An aspartate on an exposed loop was the most distinctive residue of this site, held by an antibody Fv through hydrogen bonds and a salt bridge. Beside it lay more acidic residues and a patch of leucine, valine and tyrosine side chains. The target was a glutathione peroxidase from Xanthomonadaceae, possibly just one domain of it. All structures and binding outcomes here were computed, not measured.

Target sequence: MSDTPPDRLAVNPQSPFHDADVLARGVGVRFNGIERDDVEEYSVSEGWIRVQAGKARDRRGNPMTLKLKGTVEPYFLAAK

Starting antibody: VH: QVQLQQSGSEMARPGASVKLPCKASGDIITSSAIHWVKQRHGHGPEWIGNIYPGDGDTNYAEKFKNKVTLTVDRSSRTVYMHLSRLTSEDSAVYYCTRKFKLSGLKYWGQGTSLTVSS VL: DILMTQTPLSLPVSLGDQASISCRSSQNLVDSEGLTYLEWYLQRPGQSPKLLIYKATVRASGVPDRFSGSGSGTDFTLKISRVEAEDLGIYYCFQSFQTPYTFGGGTKLEIK

Predicted complex (target, then binder):
């Protein structure tokens, strides 16, 4: 029983990669060997994470995100 | 297991300053923010502001920007909220919070009860 | 600033009742990707707030399925299908769409 988060996961409920059961367990991400708690979406096979770009807003005032390329290692925060 | 440790009670006189700690457990200097919330007895909570411990960047609600300063001590893994020019209106419970965004988990400190009295 | 208006202010119930709490924001909380920045909290006496629902509809870790969140845009609802004693306390909605982040005024769920 491998207990590894999926290849791709998104917090956005409208995303096809949203998975409420996985999110309820909590998923941490190591990106390029460094733990991050600000990841809103990732893909292991494509090698990227999506994070909010600090205070930056688009012209509608909505939060902006950045897609950062690198090595992605997701892990569960809590055992089930 | 406690993820954010706060002091239980603090007392101060009007006009003084205090420094409230929020110590994070584990390996935790990240690009995500630590947020602070004020709650006066009998009132709803208020968002004060946040700090990104990785680079020290801060945001404050306008009403708190001349009252509160947030800092981080990376060596002790502690975020501090500094409150200045205390009045009785500053008597409240102060919480620090943190959330992993790919998670239904949100961590709250136990709260620090600040009493400002003459 | 985004104003969060909750109704009712007080909601007396009997155990086992269904309860419904409304929250209205003064501005749209949904971004262009469809992500909603709305959370629900329960605060029991003497305790810190506990996250129940995030992104308007997603139950937080350890939250029973009798809690459900709905709504989008400016109009949001928290429902409790069968109220239990542990559900009593004050419920707050909260927006993290735009700083300063703001809470609603609260709804007290209490035994009638």
């Amino acid at each position: 029983m491998s207990d590894t988060p999926p290849d791709r996961l998104a917090v956005n409920p409208q995303s096809p990669f949203h998975d409420a059961d996985v999110l309820a367990r909590g998923v941490g991400v190591r990106f390029n060997g460094i733990e991050r708690d600000d990841v809103e979406e990732y893909s292991v096979s494509e090698g990227w994470i999506r994070v909010q770009a600090g205070k930056a807003r688009d012209r509608r005032g909505n939060p902006m995100t950045l897609k950062l390329k690198g090595t992605v290692e997701p892990y569960f925060l809590a055992a089930k | 297991q406690v993820q954010l440790q706060q002091s239980g009670s603090e007392m101060a006189r009007p006009g003084a300053s205090v420094k409230l700690p929020c110590k994070a457990s584990g390996d935790i200097i990240t690009s995500s923010a630590i947020h602070w919330v004020k709650q006066r007895h009998g009132h709803g909570p208020e968002w004060i502001g946040n700090i990104y411990p990785g680079d020290g960047d801060t945001n404050y609600a306008e009403k708190f920007k001349n009252k509160v300063t947030l800092t981080v001590d990376r060596s002790s893994r502690t975020v501090y909220m500094h409150l200045s020019r205390l009045t009785s209106e500053d008597s409240a419970v102060y919480y620090c919070t943190r959330k992993f965004k790919l998670s239904g988990l949100k961590y709250w400190g136990q709260g620090t009860s600040l009493t400002v009295s003459s | 600033d985004i104003l969060m208006t909750q109704t009712p202010l007080s909601l007396p119930v009997s155990l086992g009742d269904q309860a419904s709490i409304s929250c209205r924001s003064s501005q749209n909380l949904v971004d262009s990707e469809g992500l909603t920045y709305l959370e629900w909290y329960l605060q029991r006496p003497g305790q810190s707030p506990k996250l129940l629902i995030y992104k308007a509809t997603v139950r937080a870790s350890g939250v029973p399925d009798r809690f459900s969140g709905s709504g989008s845009g400016t109009d949001f609802t928290l429902k409790i299908s069968r109220v239990e004693a542990e559900d009593l306390g004050i419920y707050y909605c909260f927006q993290s769409f735009q700083t300063p982040y703001t809470f609603g005024g609260g709804t007290k769920l209490e035994i009638k």

Numbering runs sequentially along each chain, not by an antibody convention. The aspartate was target D37, contacted from heavy-chain CDR-H1 and CDR-H3, while the light chain lay against target V11, N12 and P13.

The first mutant combined heavy-chain R98Y with light-chain Y37R. R98, in CDR-H3, formed the salt bridge to target D37, whereas Y37, in CDR-L1, had no steady contact. The pair was predicted to bind far more weakly than the starting design, and no reliable pose emerged. Losing the positive partner of D37 is a plausible cause, though the new light-chain arginine may have contributed.

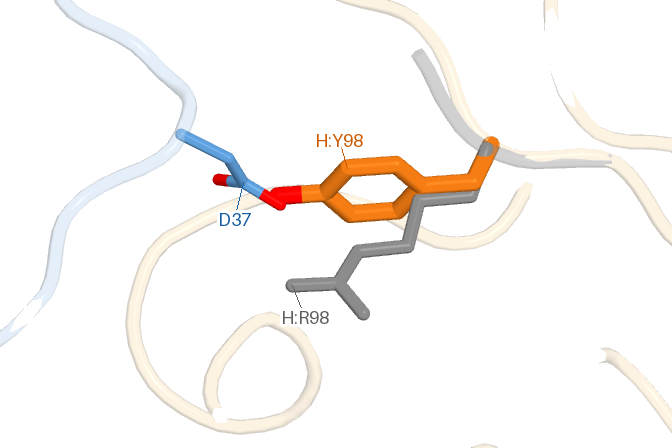
Heavy-chain R98Y near target D37, overlaid on the starting pose, with the old side chain gray, the new one orange and the target blue. These views use one predicted model apiece and draw its polar contacts as dashes; the discussion ignores those that don't recur across predictions.

Next came heavy-chain F100E with light-chain D31G/E33L. F100, in CDR-H3, rested on target D37 and L77. In CDR-L1, D31 grazed target N62 and the backbone of E33 hydrogen-bonded to target N12. These changes were expected to reduce affinity sharply. The complex could not be modelled with confidence, but a glutamate beside D37 would invite repulsion, one possible explanation among the three changes.

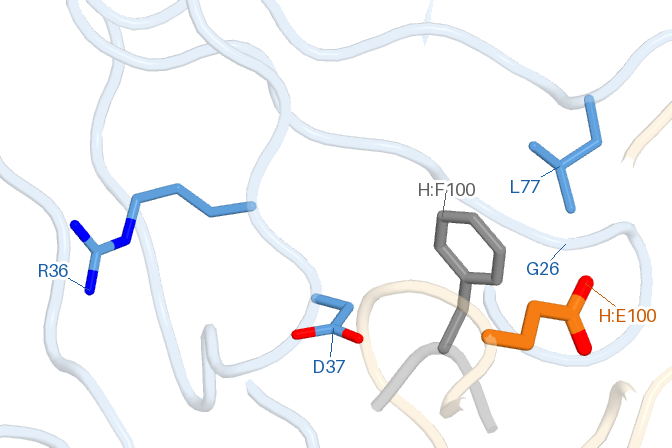
Heavy-chain F100E with target G26, R36, D37 and L77.

Heavy-chain L102Q was paired with light-chain Y54M. L102, in CDR-H3, lay among target L9, L23, V27, V39, E40 and Y42, while the framework residue Y54 only brushed target V11 and L23. Much weaker binding was predicted, with no dependable pose. A polar amide would probably be a poor fit for this largely hydrophobic pocket, although L102Q was not tested alone.

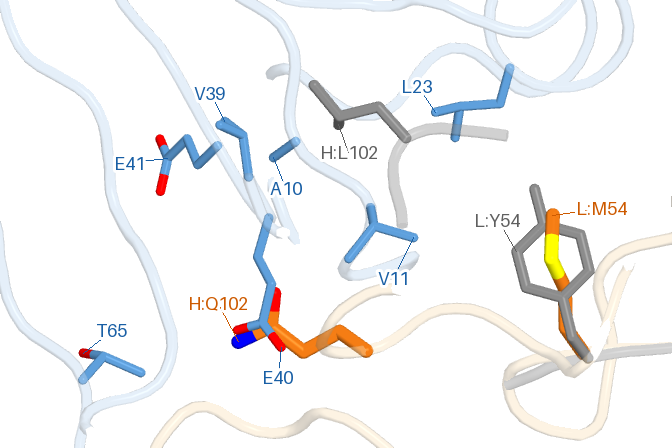
Heavy-chain L102Q and light-chain Y54M on the starting pose, near target V11, L23, V39 and E40.

In heavy-chain D27M/K99P/F100L, the CDR-H1 aspartate had no steady contact, K99 skimmed target D37, and F100 lay against target D37 and L77. Predicted affinity was essentially unchanged. None of the new residues touched the target consistently, and heavy-chain L102 traded target L23 for V11 and a backbone hydrogen bond to V39. CDR-H3 apparently could settle differently without the phenyl ring.

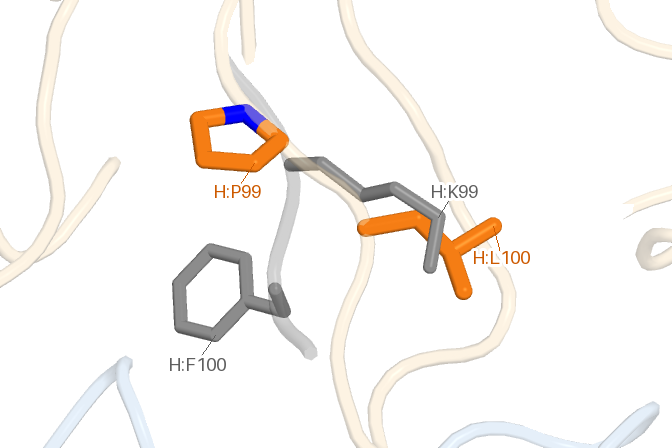
Heavy-chain F100L and K99P, with the old binder overlaid on the new pose and no target residue near enough to be drawn.

Heavy-chain F100M on its own replaced the ring that touched target D37 and L77. This mutant was predicted to bind about as well as the starting design. Methionine kept the D37 contact and gave up L77, amid small gains and losses elsewhere, suggesting that an aromatic ring was not essential here.

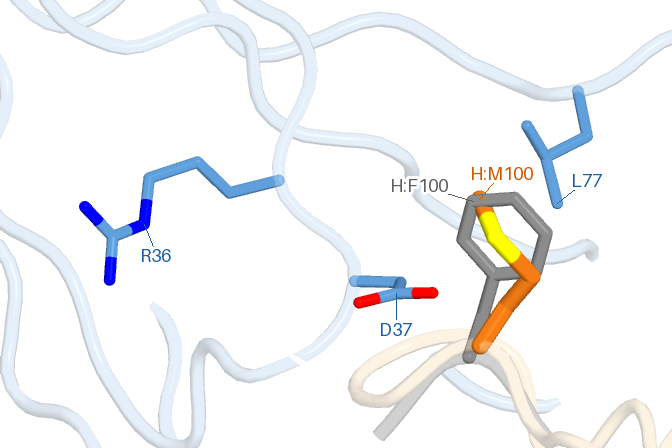
Heavy-chain F100M with target R36, D37 and L77.

Heavy-chain S32F/R98Y was combined with light-chain F97G. S32, in CDR-H1, hydrogen-bonded to target D37 through both backbone and side chain, and R98 supplied the salt bridge. F97, in CDR-L3, lightly touched target R57, N62 and P63. The combination was expected to reduce affinity greatly and gave no trustworthy pose. Replacing two polar partners of D37 with bulky rings may have left its charge poorly satisfied.

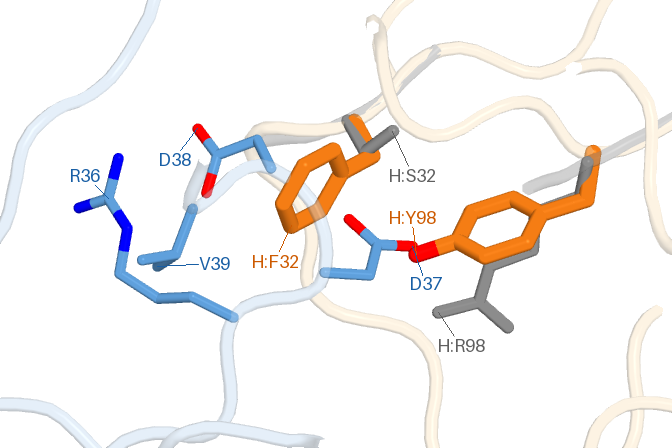
Heavy-chain S32F and R98Y on the starting pose, near target R36, D37, D38 and V39.

Another mutant joined heavy-chain L102V to light-chain L35A/Y37R. L102 occupied the hydrophobic pocket, L35 in CDR-L1 covered target V11 and N12, and Y37 had no steady partner. It was predicted to bind much more weakly, and its placement was uncertain. Shortening both leucines would remove nonpolar surface, and valine may not reach far enough into the pocket, but Y37R again clouded the interpretation.

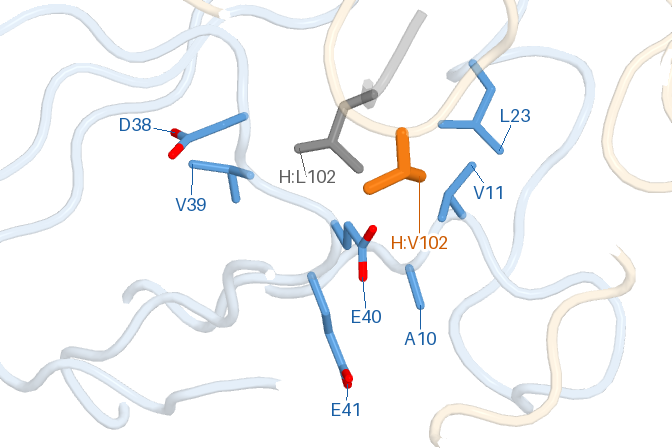
Heavy-chain L102V on the starting pose, near target V11, L23, V39 and E40.

Heavy-chain R98K/L102V/L105F altered three CDR-H3 contacts: the salt bridge to target D37, the pocket leucine, and the packing of L105 against target L77. A large loss of affinity was predicted, again without a convincing pose. Lysine preserved the charge, so either charge alone was insufficient or the other substitutions did the damage. The recurrence of L102V made it a suspect.

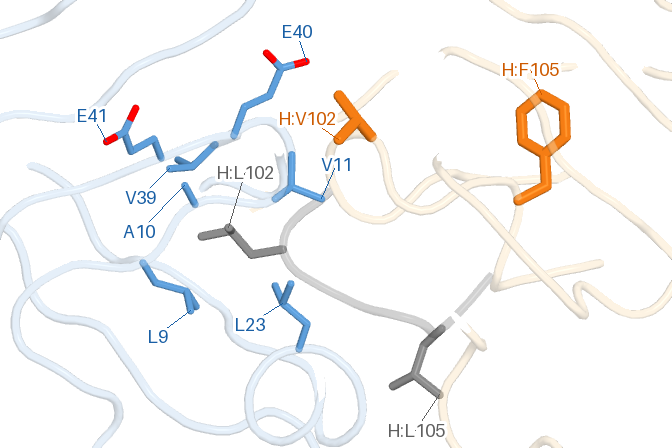
Heavy-chain L102V and L105F on the starting pose, near target L9, V11, L23 and V39.

Light-chain E33K/L35I changed the two CDR-L1 residues that met target N12, the first through its backbone and the second by packing that extended to V11. This pair was expected to reduce affinity. With no reliable pose, the effect of reversing a charge could not be separated from that of branching the side chain closer to the backbone.

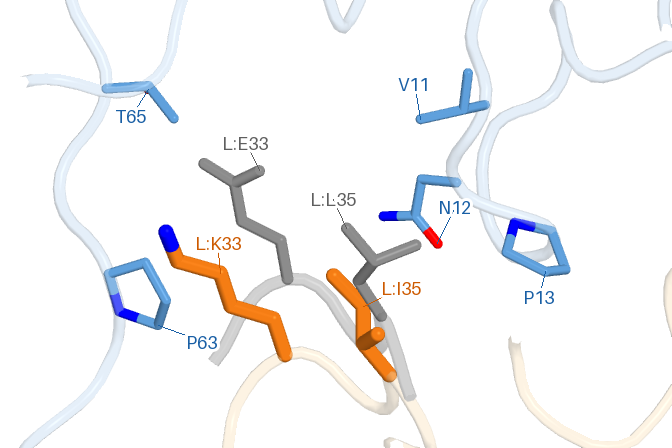
Light-chain L35I and E33K with target V11, N12, P13, P63 and T65.

Light-chain L35Y alone put a larger residue where leucine touched target V11 and N12. The mutant was predicted to bind more weakly. Tyrosine kept both contacts and reached target E40, but on the heavy chain S32 lost its backbone hydrogen bond to D37, F100 left L77 and L102 left L23. Accommodating the ring may have disturbed the heavy-chain grip in this background, despite a few new contacts.

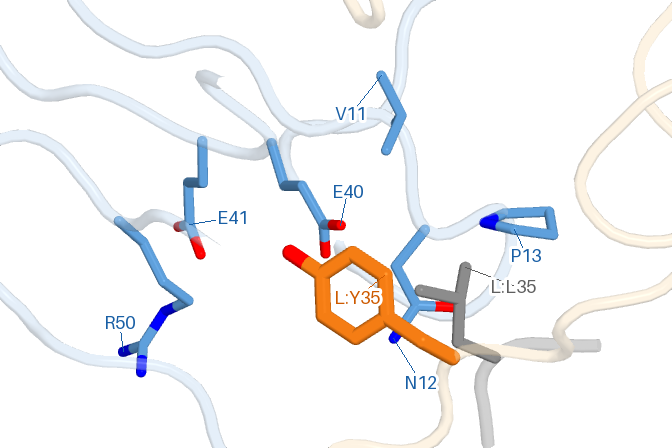
Light-chain L35Y with target V11, N12, P13, E40 and R50.

Heavy-chain F100H placed a smaller, more polar ring at the position contacting target D37 and L77. Little change in affinity was expected. Like methionine, histidine retained D37 and lost L77, further evidence that this position tolerated varied side chains.

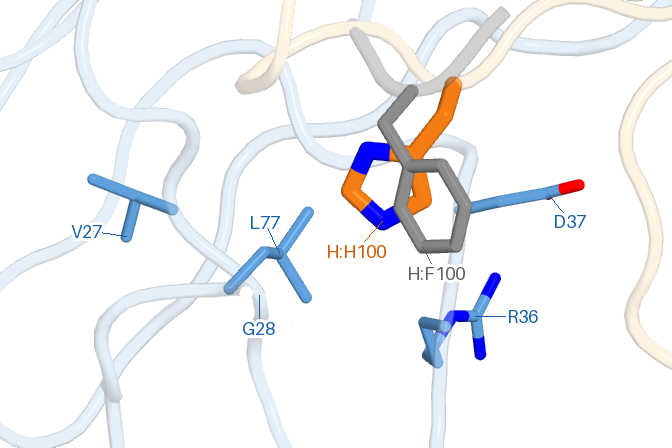
Heavy-chain F100H with target G28, R36, D37 and L77.

Heavy-chain K101N replaced a well-connected CDR-H3 lysine, which formed a salt bridge with target E40, hydrogen-bonded to Q52, packed on D38 and paired its backbone with that of D37. The mutant was predicted to bind more tightly and became the best design so far. Asparagine kept the backbone pairing, added a hydrogen bond to the backbone of target D38, and packed against D38 and V39. A short amide fitted to the target's main chain was apparently worth more than a flexible lysine's salt bridge.

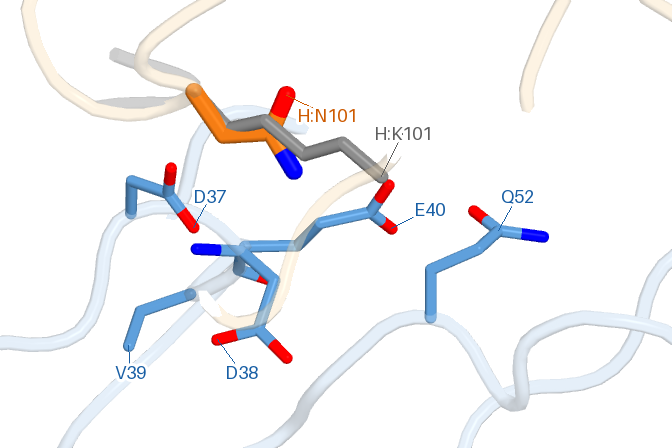
Heavy-chain K101N with target D37, D38, V39, E40 and Q52.

With K101N carried forward, heavy-chain S103F enlarged a CDR-H3 serine that rested on target G26. It was expected to leave affinity much as it was. The ring reached target V11, L23, V27, V39, E40 and Y42, while heavy-chain contacts with D37, D38 and K55 were lost. Since heavy-chain L102 already used that pocket, the new packing may have added too little to outweigh those losses.

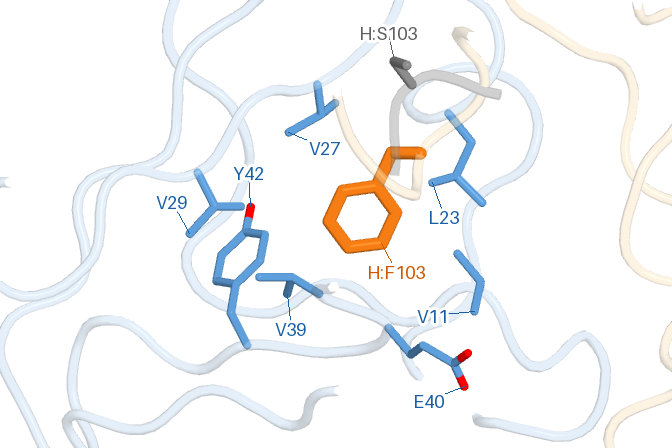
Heavy-chain S103F with target V11, L23, V27, V39, E40 and Y42.

Light-chain S32R lengthened a CDR-L1 residue that grazed target D58 and N62. Binding was predicted to stay about the same. Arginine only brushed those residues and target R60, forming no salt bridge with D58, probably because it remained at the exposed rim.

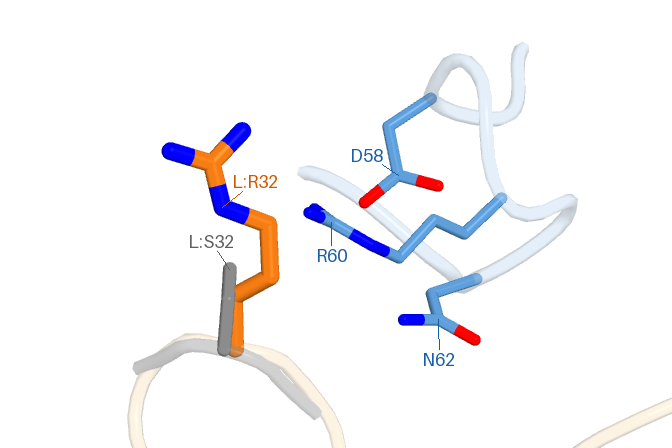
Light-chain S32R with target D58, R60 and N62.

Heavy-chain S103G came with light-chain Y54F, at positions that in the best design so far touched target G26 and V11, respectively. No appreciable change in affinity was predicted. Glycine made only glancing contact with target L23 and G26, and phenylalanine still lay on V11. Neither hydroxyl seemed important at this stage.

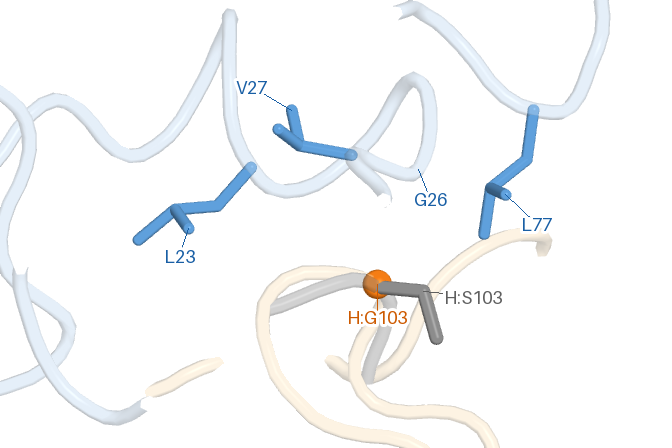
Heavy-chain S103G with target L23, G26, V27 and L77.

Heavy-chain F100Y/L102F changed the ring lying on target G28, D37 and L77, together with the leucine among target V11, L23, V27, V39, E40 and Y42. The pair was expected to enhance affinity greatly and became the best design so far. Y100 kept the same partners. F102 retained the leucine's contacts, added target L9, A10 and E41, and made a backbone hydrogen bond with V39, while heavy-chain N101 gained one to the backbone of target R36. Fuller occupation of the pocket is the likeliest explanation, although neither change was tested separately.

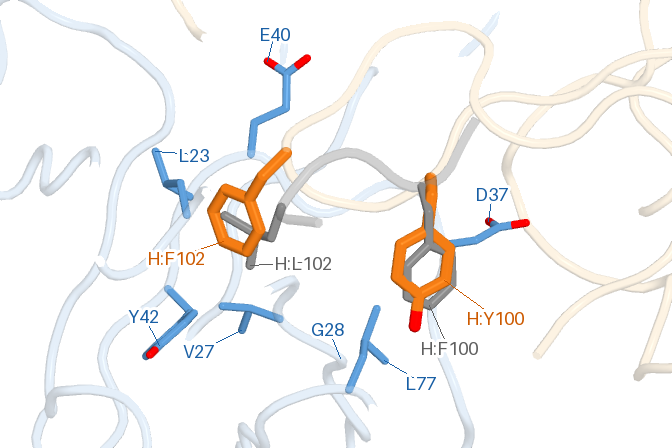
Heavy-chain L102F and F100Y with target L23, V27, G28, D37, Y42 and L77.

On that background came light-chain L35Y/V58L/Y101Q. L35 now touched target N12, V58 in CDR-L2 lay on target H18, and Y101 in CDR-L3 skimmed target R57. The mutant was predicted to bind about as tightly as its parent. Y35 and L58 both picked up target V11, and Q101 had no steady contact. New light-chain hydrogen bonds to target T65 and Q52 may have been offset by losses elsewhere, including the contact of heavy-chain F102 with V11.

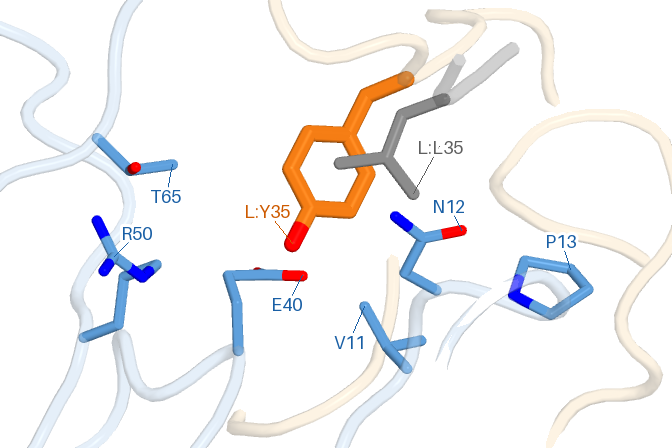
Light-chain L35Y with target V11, N12, P13, E40 and T65.

Light-chain D31N/L35Y/S61M was built on the same parent, where D31 touched target N62, L35 touched N12, and S61 in CDR-L2 touched A24. These changes were expected to enhance affinity, and all three were kept. N31 hydrogen-bonded to the backbone of target P63, Y35 packed against N12 and T65, and M61 lay over R25 and G26. Light-chain E33 exchanged its bond to N12 for hydrogen bonds with T65. A better fit of CDR-L1 along target P63 to T65 may have helped, as may the longer methionine. Given its earlier results, L35Y could not be credited alone.

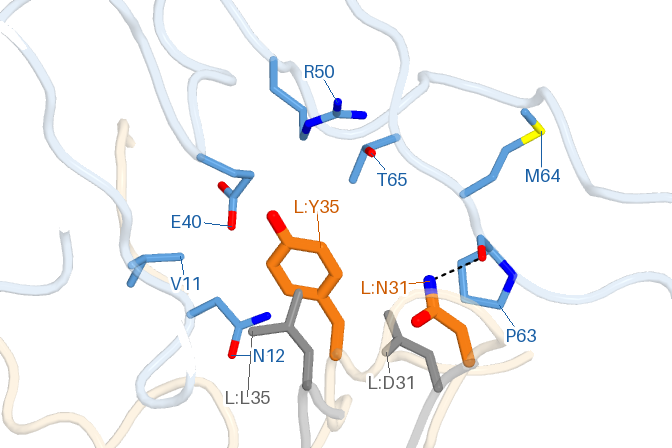
Light-chain L35Y and D31N with target N12, E40, P63, M64 and T65.

That mutant was the best design overall, carrying heavy-chain F100Y/K101N/L102F and light-chain D31N/L35Y/S61M. It had a confidently modelled interface and was predicted to bind far more tightly than the starting antibody.

Final antibody: VH: QVQLQQSGSEMARPGASVKLPCKASGDIITSSAIHWVKQRHGHGPEWIGNIYPGDGDTNYAEKFKNKVTLTVDRSSRTVYMHLSRLTSEDSAVYYCTRKYNFSGLKYWGQGTSLTVSS VL: DILMTQTPLSLPVSLGDQASISCRSSQNLVNSEGYTYLEWYLQRPGQSPKLLIYKATVRAMGVPDRFSGSGSGTDFTLKISRVEAEDLGIYYCFQSFQTPYTFGGGTKLEIK

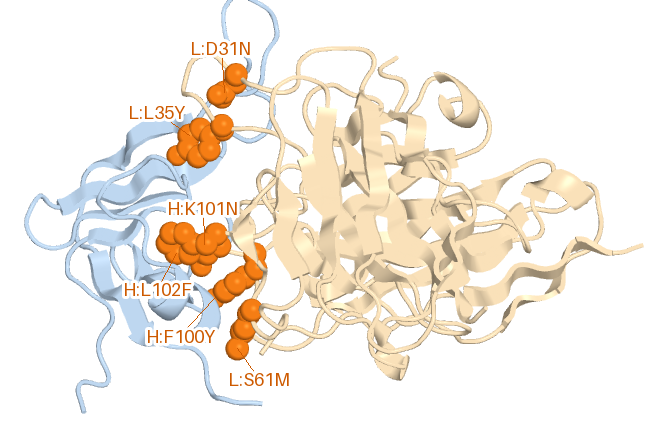
The whole final complex, with the target pale blue, the antibody pale orange and the side chains that differ from the start as orange spheres.

For this target, the predictions favored an interface centered on CDR-H3. Heavy-chain position 102 did best with a large hydrophobic side chain, phenylalanine, in the pocket formed by target L9, V11, L23, V27, V39 and Y42. Position 101 favored asparagine, hydrogen-bonded along the target backbone from R36 to V39. Position 100 accepted several uncharged residues, with tyrosine spanning target G28, D37 and L77 in the best design. Heavy-chain S32 and R98 were best retained as the original polar partners of D37, although the R98 salt bridge was not among the final contacts. On the light chain, the favored combination was an amide at 31, the original glutamate at 33, tyrosine at 35 and methionine at 61.

The predictions argued against a smaller or polar residue at heavy-chain 102, an acid at 100, and bulky rings at 32 or 98, though each was seen only alongside other changes. They also disfavored light-chain L35Y alone in the starting background, and offered no reward for extra bulk at heavy-chain 103 or a positive charge at light-chain 32.